# Editing a minibinder for a Mos1 transposase domain

The target is the Mos1 transposase HTH domain-containing protein from Neoptera.

Target sequence: MAAFEPNKVFLRGVLLHYFNMNKSAAESHRILKKVYGEHALAEQTCRKWFARFKSGDFDLGDKERPGPPKKFKDKELEELLEENSSQTLEELSSSLGVDLSTVGKHLKALGMIRKEGNWIPYELKAPRTKRSFASSKI

Starting binder: SREEAEQDMDDLFLQILKTGAKGELTKKVMSIYFDEHYDIKDKYADVFSKEELNRMRRSMNFIYNYFQ

Co-folded model of the target and the binder:
Amino acid sequence: MAAFEPNKVFLRGVLLHYFNMNKSAAESHRILKKVYGEHALAEQTCRKWFARFKSGDFDLGDKERPGPPKKFKDKELEELLEENSSQTLEELSSSLGVDLSTVGKHLKALGMIRKEGNWIPYELKAPRTKRSFASSKI
Amino acid sequence: SREEAEQDMDDLFLQILKTGAKGELTKKVMSIYFDEHYDIKDKYADVFSKEELNRMRRSMNFIYNYFQ
């Protein structure tokens, strides 16, 4: 019996974990259904997410509901940097169709730093304390 | 073996799912397999590739941080 009611983003993270463990979408669905019953993602939804993960799309956000504009996939940025790590923010912005500040924020989120004209990952990212605007107490 | 490590991780992760992945319990359970700030512990490092370890670390960090 589950004492916890999961939301969709949490369940998608669980699917990503099972994908990383080489489970099938069907097996992952059966596990989630057993644990969460009616709150589990449908098998079709699990298969959809596994297909996205197979294609390299690890964005767990809801793509069926438009959020703020100018979204791009982290994989697209990573591929651009792998092909040419010396690209400027201007070049990356043009390739991705977003403004400079958006590219810069995404590079920071990926843990990339600019070193000697190249974008490289910050070797091992230690968790850092993030200050929330207010504590999550309600 | 890799199969044994995968099964151990599956069993542990199932406990996390059943308990709702509450903060301190999730930390304690994950500390069996993962360094809190780093990566899968050394005893599993030889059975998974570097790419697999990075993916697992990211997915586990997502789940852990969801409760922060």

Every structure and outcome here is a computed prediction, with no measurement behind it.

## Candidate 1

Problem: The starting binder is the baseline. Its Phe13 touches target Val14, His17 and Tyr18, its Leu17 target Phe10, Val14 and Tyr36, and its Phe67 target Phe4 and Phe10. Does F13W+L17Y+F67W improve predicted binding?

Solution: No, it's roughly neutral, and only improvements are carried forward. All three new rings meet target Phe10, but the binder shifts and loses its salt bridge from Asp10 to target Lys23. Gains and losses may cancel.

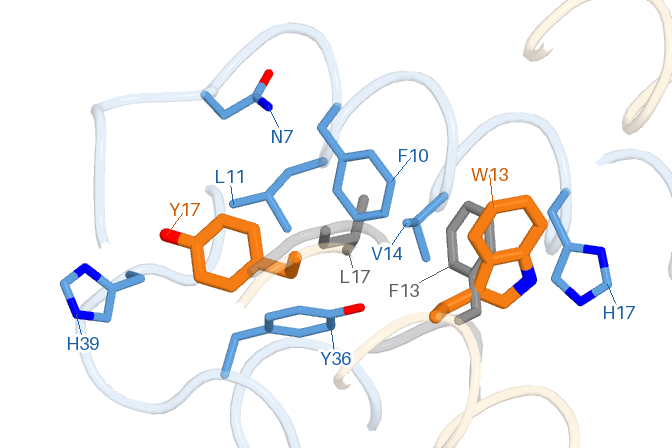
L17Y and F13W near target Phe10, His17 and Tyr36, with old side chains gray, new ones orange and target residues blue. Throughout, dashed lines are the polar contacts of just the one model drawn; the text follows the consensus of the predictions, so the two can differ.

## Candidate 2

Problem: Binder Glu6 touches target Met21, Ile63 meets target Gly13, and Tyr66 hydrogen-bonds to target Asn7 beside Phe10. With E6N+I63N+Y66M, would the modelled complex be more or less stable?

Solution: Less stable, with no reliable placement. Asparagine at 63 may be too polar, and methionine at 66 lacks tyrosine's hydroxyl.

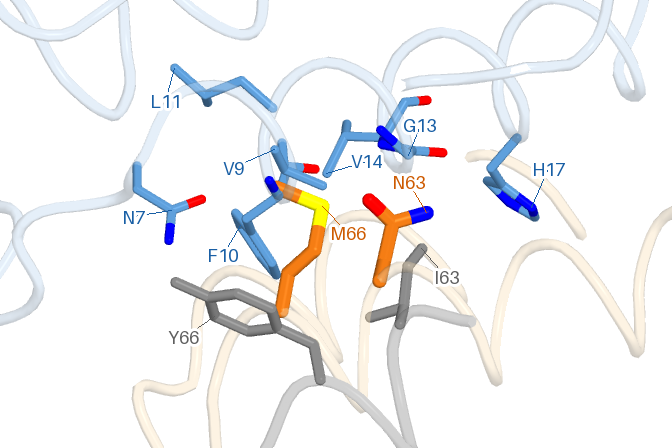
Y66M and I63N overlaid on the baseline pose near target Asn7, Phe10 and Gly13.

## Candidate 3

Problem: Binder Phe13 and Ser59 both touch target His17, while Arg55 makes a backbone hydrogen bond with target Asn20. Could F13L+R55T+S59H boost predicted affinity?

Solution: No, it likely reduces binding, and the binder's position is uncertain. Histidine may crowd a spot that suits little serine.

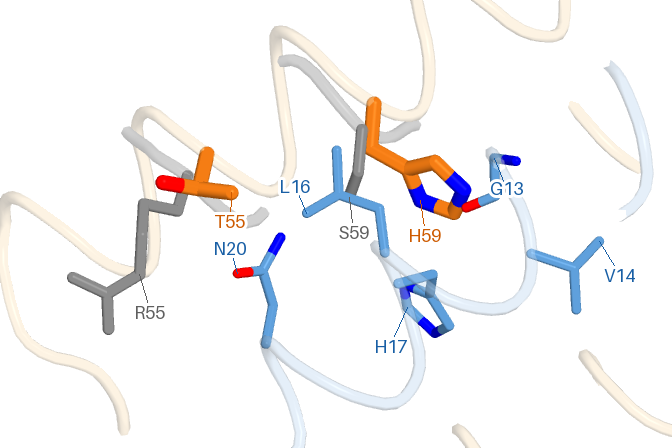
S59H and R55T overlaid on the baseline pose near target His17 and Asn20.

## Candidate 4

Problem: Binder Tyr38 touches target Leu124; Gln15 and Lys41 have no lasting partner. Does Q15L+Y38F+K41A reduce predicted affinity?

Solution: No, affinity seems steady. None of the new residues keeps a target contact, suggesting these positions contribute little in this pose.

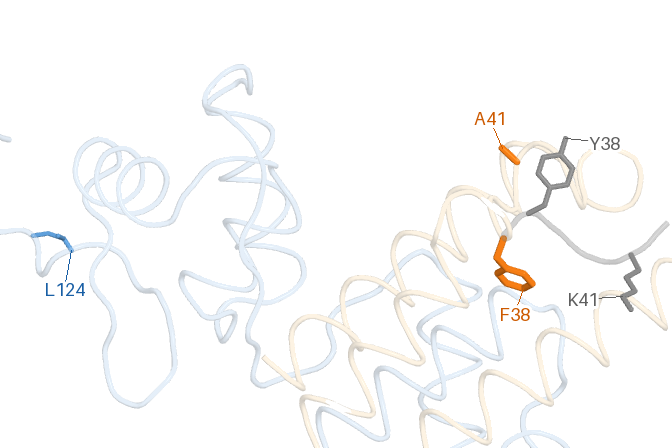
Y38F and K41A with target Leu124.

## Candidate 5

Problem: Binder Phe13 lies against target Val14, His17 and Tyr18, Met56 touches target Met21, and Phe34 lacks a steady contact. Might you tell me whether F13M+F34Y+M56L makes a weaker predicted binder?

Solution: Not weaker; far stronger, in fact, and this becomes the baseline. Met13 keeps target His17 and Tyr18, Leu56 adds target His17 and Asn20, and Tyr34 grazes target Leu124. The binder shifts, and its Tyr33 hydrogen-bonds to target His17. Flexible methionine and compact leucine may fit better around that histidine, though no edit is tested alone.

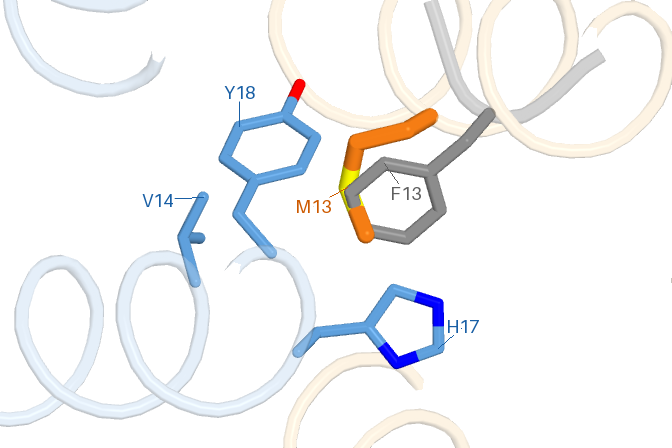
F13M with target Val14, His17 and Tyr18.

## Candidate 6

Problem: Binder Leu17 nestles among target Phe10, Val14, Leu32, Val35 and Tyr36. Binder Gly20 grazes target Phe4, and Tyr33 hydrogen-bonds to target His17. Does L17F+G20M+Y33S improve predicted binding?

Solution: No, it makes binding far worse, without a dependable pose. Serine probably cannot reach the histidine. Ring size at 17 is an incomplete explanation, since tyrosine is tolerated in candidate 1.

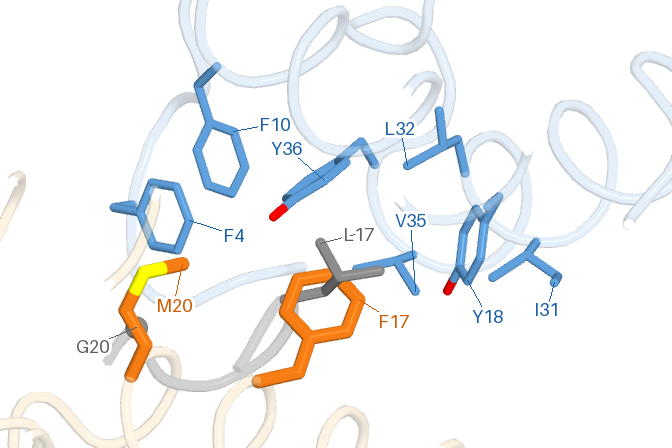
L17F and G20M overlaid on the baseline pose near target Phe4, Phe10 and Tyr36.

## Candidate 7

Problem: Binder Met13 touches target His17 and Tyr18, Phe62 target Val9, Gly13 and Leu60, and Asn65 target Tyr122. With M13F+F62Y+N65F, would the modelled complex be more or less stable?

Solution: Much less stable. Phe13 regains target Val14, Phe65 adds target Ile113, and Tyr62 leaves target Val9 and Gly13, hydrogen-bonding to the backbone of target Phe58. Binder Tyr33 loses target His17. The new contacts may come at the cost of a poorer overall fit.

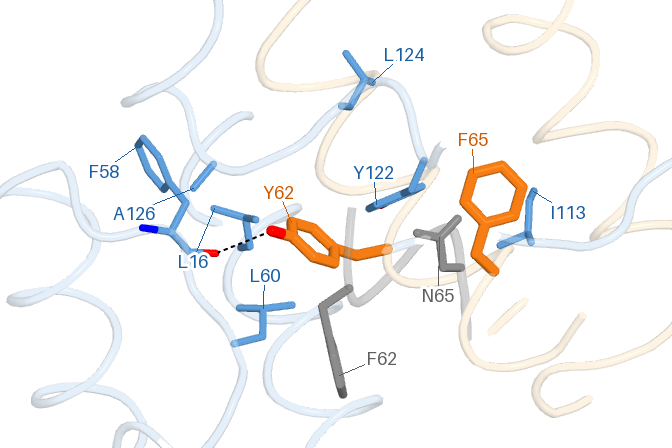
F62Y and N65F near target Phe58, Leu60 and Tyr122.

## Candidate 8

Problem: Binder Phe62 contacts target Val9, Gly13 and Leu60, Phe67 contacts target Phe4 and Phe10, and Asp46 has no steady partner. Could D46S+F62Y+F67Y boost predicted affinity?

Solution: No, it likely reduces binding. Tyr67 keeps its partners and Ser46 finds none, but Tyr62 loses target Val9, while binder Tyr33 and Leu56 slip off target His17. The added hydroxyls may suit this nonpolar surface poorly.

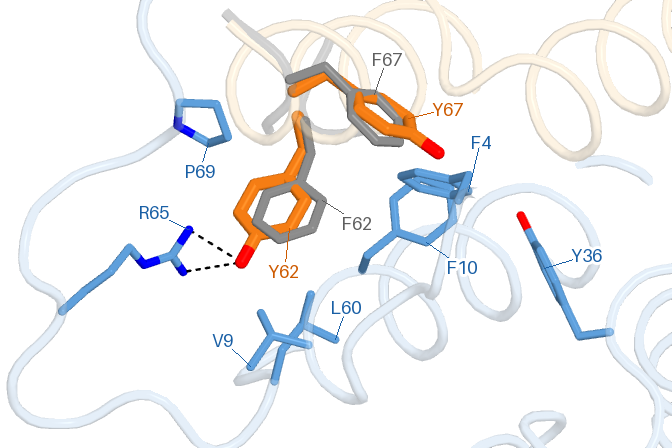
F62Y and F67Y near target Val9, Phe10 and Leu60.

## Candidate 9

Problem: Binder Leu17 occupies the patch around target Val14, Tyr38 touches target Ser132, and Leu56 meets target His17, Asn20 and Met21. Does L17F+Y38D+L56S reduce predicted affinity?

Solution: Yes, affinity seems to fall sharply, and the placement is unreliable. Serine offers little of leucine's nonpolar surface, and L17F, shared with candidate 6, is also suspect.

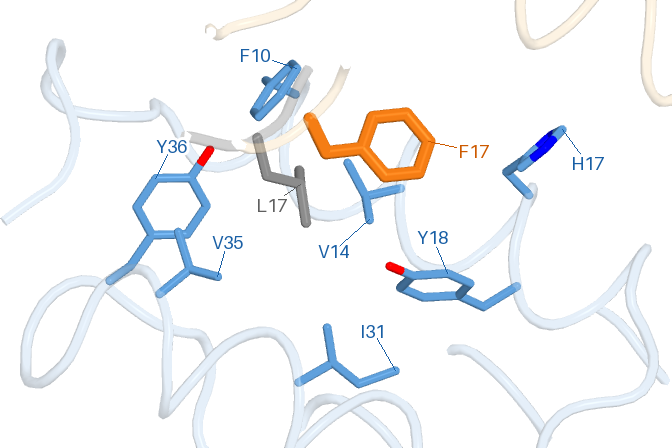
L17F overlaid on the baseline pose near target Phe10, Val14 and Tyr36.

## Candidate 10

Problem: Binder Leu17 sits against target Phe10, Leu32 and their neighbours, Met60 against target His17, and Asn65 against target Tyr122. I wonder whether L17K+M60L+N65F weakens predicted binding.

Solution: Yes, considerably, and no trustworthy pose emerges. Burying lysine's charge among hydrophobic side chains is a plausible cause.

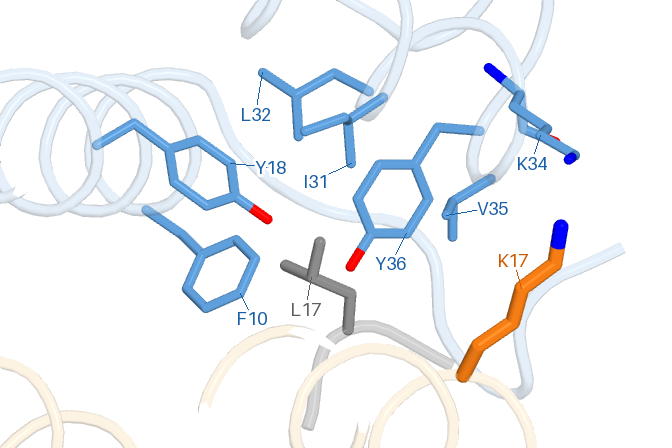
L17K overlaid on the baseline pose near target Phe10, Leu32 and Val35.

## Candidate 11

Problem: Binder Ser59 hydrogen-bonds to target His17 and Asn20, Phe62 covers target Val9, Gly13 and Leu60, and Tyr38 touches target Ser132. Does Y38N+S59H+F62S improve predicted binding?

Solution: No, it makes binding worse. His59 keeps the bond to target His17 but loses Asn20, Ser62 only brushes target Leu60, and Asn38 has no steady contact. Removing the ring at 62 probably sacrifices useful hydrophobic burial.

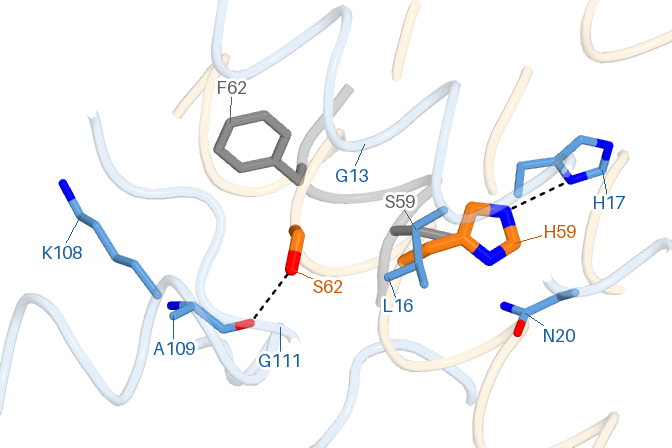
S59H and F62S near target Gly13, His17 and Asn20.

## Candidate 12

Problem: Binder Ile16 and Gly20 graze target Phe4, while Asn61 touches target Leu124 and hydrogen-bonds to the backbone of target Tyr122. With I16M+G20N+N61R, would the modelled complex be more or less stable?

Solution: More stable, making this the baseline. Met16 and Asn20 both reach target Phe10, and Asn20 hydrogen-bonds to target Tyr36. Arg61 merely brushes target Glu76 and Leu96. Better coverage of the target's aromatic rings may outweigh binder Tyr33 losing target His17.

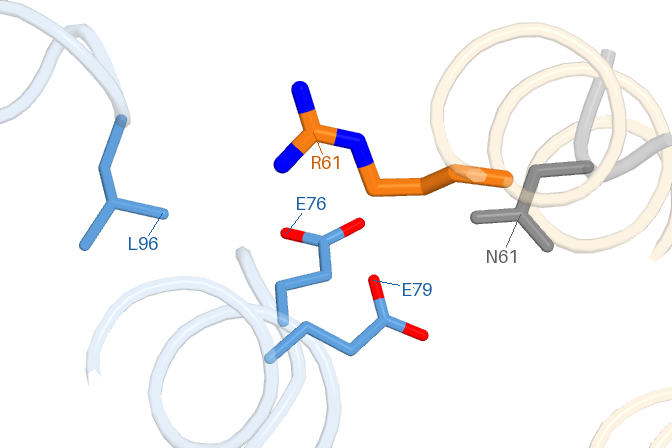
N61R with target Glu76, Glu79 and Leu96.

## Candidate 13

Problem: Binder Asn20 engages target Phe10 and Tyr36, Ile63 touches target Phe10, Gly13 and Val14, and Gln15 has no lasting contact. Could Q15R+N20G+I63L boost predicted affinity?

Solution: No, it likely reduces binding greatly. Leu63 adds target His17, but Arg15 and Gly20 hold nothing, and binder Ala21 loses target Phe4 and Tyr36. This suggests that the asparagine secures this end of the first helix, although I63L could contribute.

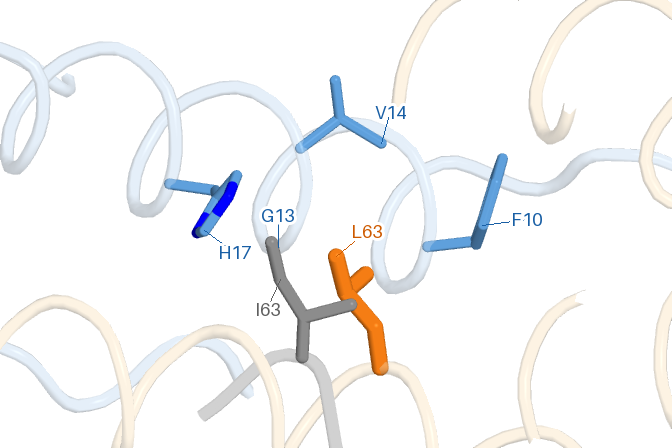
I63L with target Phe10, Gly13, Val14 and His17.

## Candidate 14

Problem: Binder Leu17 fills the patch between target Phe10, Tyr18 and Val35, Leu56 touches target His17 and Asn20, and Glu36 lacks a steady partner. Does L17K+E36D+L56Y reduce predicted affinity?

Solution: Yes, it seems to drop steeply, leaving the pose in doubt. As in candidate 10, a charge in the hydrophobic patch is a likely cause.

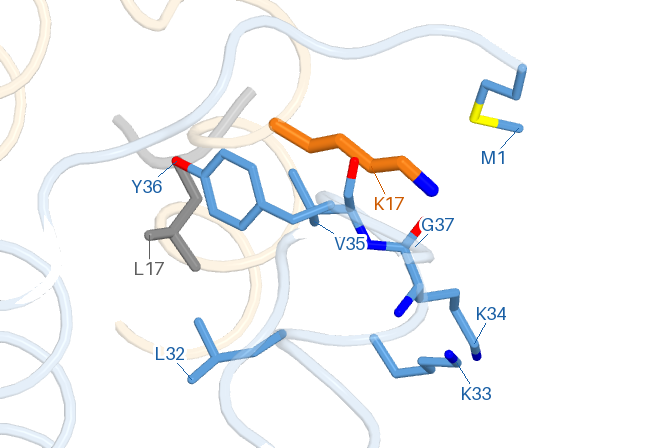
L17K overlaid on the baseline pose near target Leu32, Val35 and Tyr36.

## Candidate 15

Problem: Binder Tyr38 rests on target Glu79; Tyr33 and Glu36 make no steady contact. Might you tell me whether Y33Q+E36F+Y38K weakens predicted binding?

Solution: Yes, by a wide margin. No new residue holds the target, and binder Arg57 loses its salt bridge to target Glu79 as the binder moves. The tyrosines may help position the helices, but the contacts don't explain so large a drop.

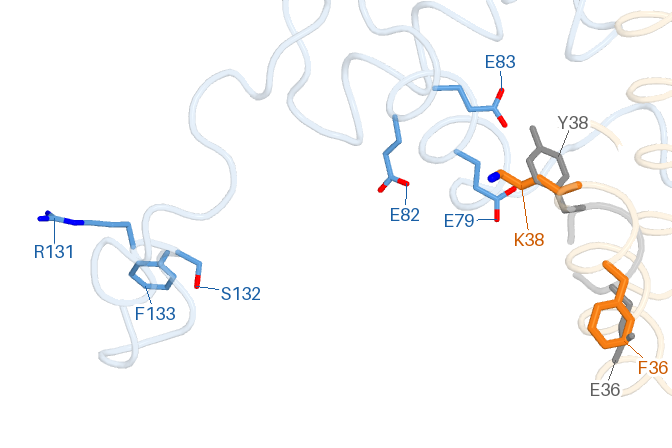
Y38K and E36F near target Glu79, Glu82 and Glu83.

## Candidate 16

Problem: Binder Arg55 and Leu56 touch target Asn20, Leu56 also meets target His17, and Arg57 forms salt bridges with target Glu79 and Glu83. Does R55I+L56Y+R57L improve predicted binding?

Solution: No, it makes binding worse. Ile55 still touches target Asn20, Tyr56 keeps only target His17, and Leu57 grazes target Glu76. Binder Lys41 and Lys50 take over the glutamates, apparently without making up for the lost arginine bridges and the hydrogen bonds to target Asn20.

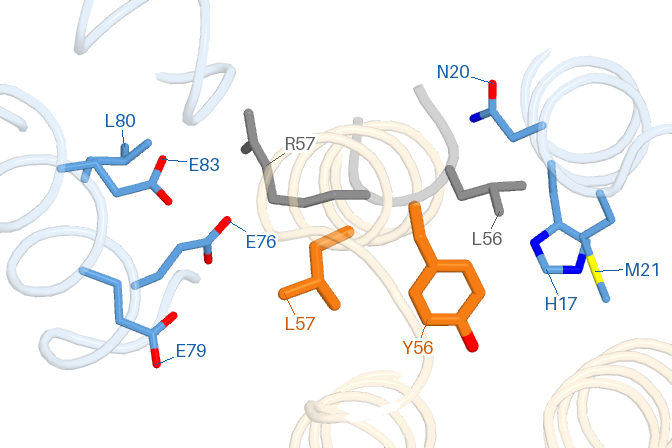
L56Y and R57L near target His17, Asn20, Glu79 and Glu83.

## Candidate 17

Problem: Binder Tyr66 hydrogen-bonds to target Asn7 and touches Val9 and Phe10. Binder Arg2 grazes target Asn22, and Glu36 has no regular partner. With R2E+E36G+Y66F, would the modelled complex be more or less stable?

Solution: Far less stable, with no convincing placement. Phenylalanine lacks the hydrogen-bonding hydroxyl, and glycine may loosen the binder's second helix.

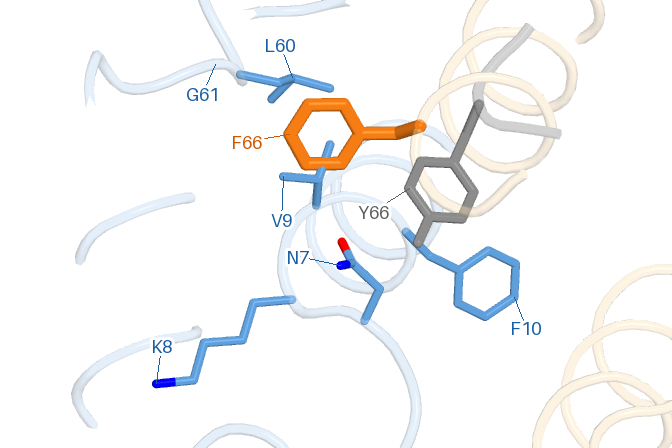
Y66F overlaid on the baseline pose near target Asn7, Val9 and Phe10.

## Candidate 18

Problem: Binder Arg2 brushes target Asn22, while Tyr33 and Asp35 lack steady contacts. Could R2I+Y33W+D35E boost predicted affinity?

Solution: No, it likely reduces binding. The new residues find no lasting partners, and binder Leu56 loses target His17. The contacts offer no clear cause.

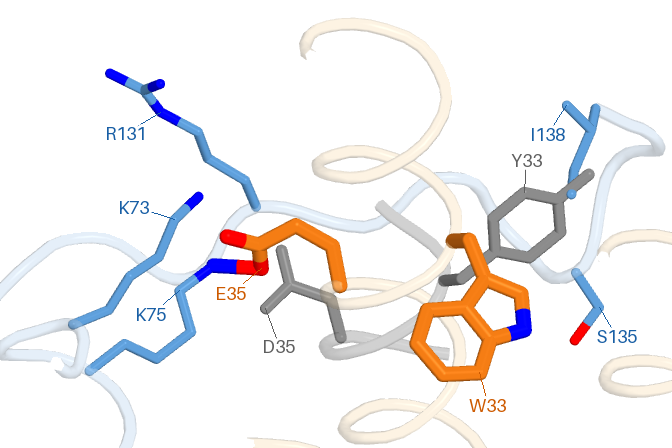
D35E and Y33W near target Lys73 and Lys75.

## Candidate 19

Problem: Binder Glu6 grazes target Met21, Asn54 grazes target Glu83, and Asp42 has no steady contact. Does E6L+D42R+N54R reduce predicted affinity?

Solution: No, affinity seems to increase, and these edits are kept. Arg54 forms a salt bridge with target Glu83, Leu6 still grazes target Met21, and Arg42 stays unpaired. Binder Ser31 and Tyr34 gain target Lys73 and Glu76, respectively. A more positive binder plausibly suits this acidic target helix.

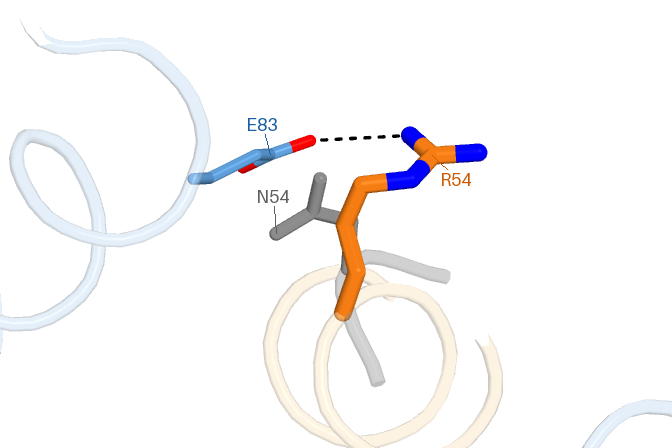
N54R with target Glu83.

## What the target wants

Candidate 19 is the best design, carrying E6L+F13M+I16M+G20N+F34Y+D42R+N54R+M56L+N61R. It is predicted to bind far better than the start, with a confidently modelled interface.

Final binder: SREEALQDMDDLMLQMLKTNAKGELTKKVMSIYYDEHYDIKRKYADVFSKEELRRLRRSMRFIYNYFQ

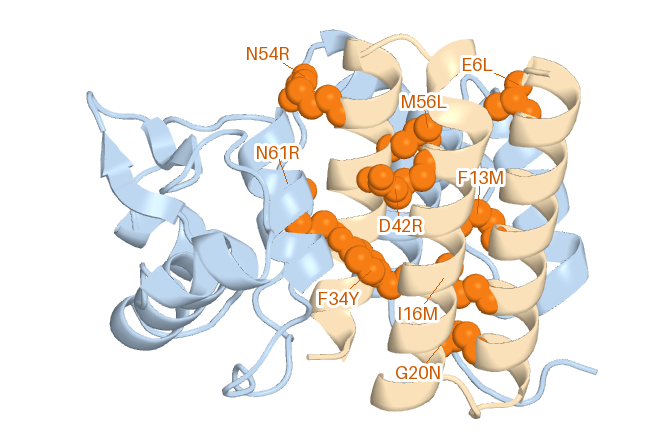
The final complex, with the target pale blue, the binder pale orange and side chains that differ from the start as orange spheres.

Because edits come in groups, preferences at single positions are inferences. The predictions favor hydrophobic cover for the target surface around Phe10, Gly13 and Val14, supplied by binder Met16, Leu17, Phe62, Ile63 and Phe67. Around target His17 and Asn20, they favor flexible methionine at binder position 13, leucine at 56 and small, polar serine at 59.

At the edges, they favor hydrogen bonds from binder Asn20 to target Tyr36 and from binder Tyr66 to target Asn7. Positive side chains at binder positions 41, 54 and 57 complement target Glu79 and Glu83, while binder Asp10 pairs with target Lys23 and binder Asp35 with target Lys73 and Lys75.

The predictions disfavor binders with lysine or phenylalanine at 17, a return to glycine at 20, serine or tyrosine at 56 or 62, histidine at 59, or no hydroxyl at 66.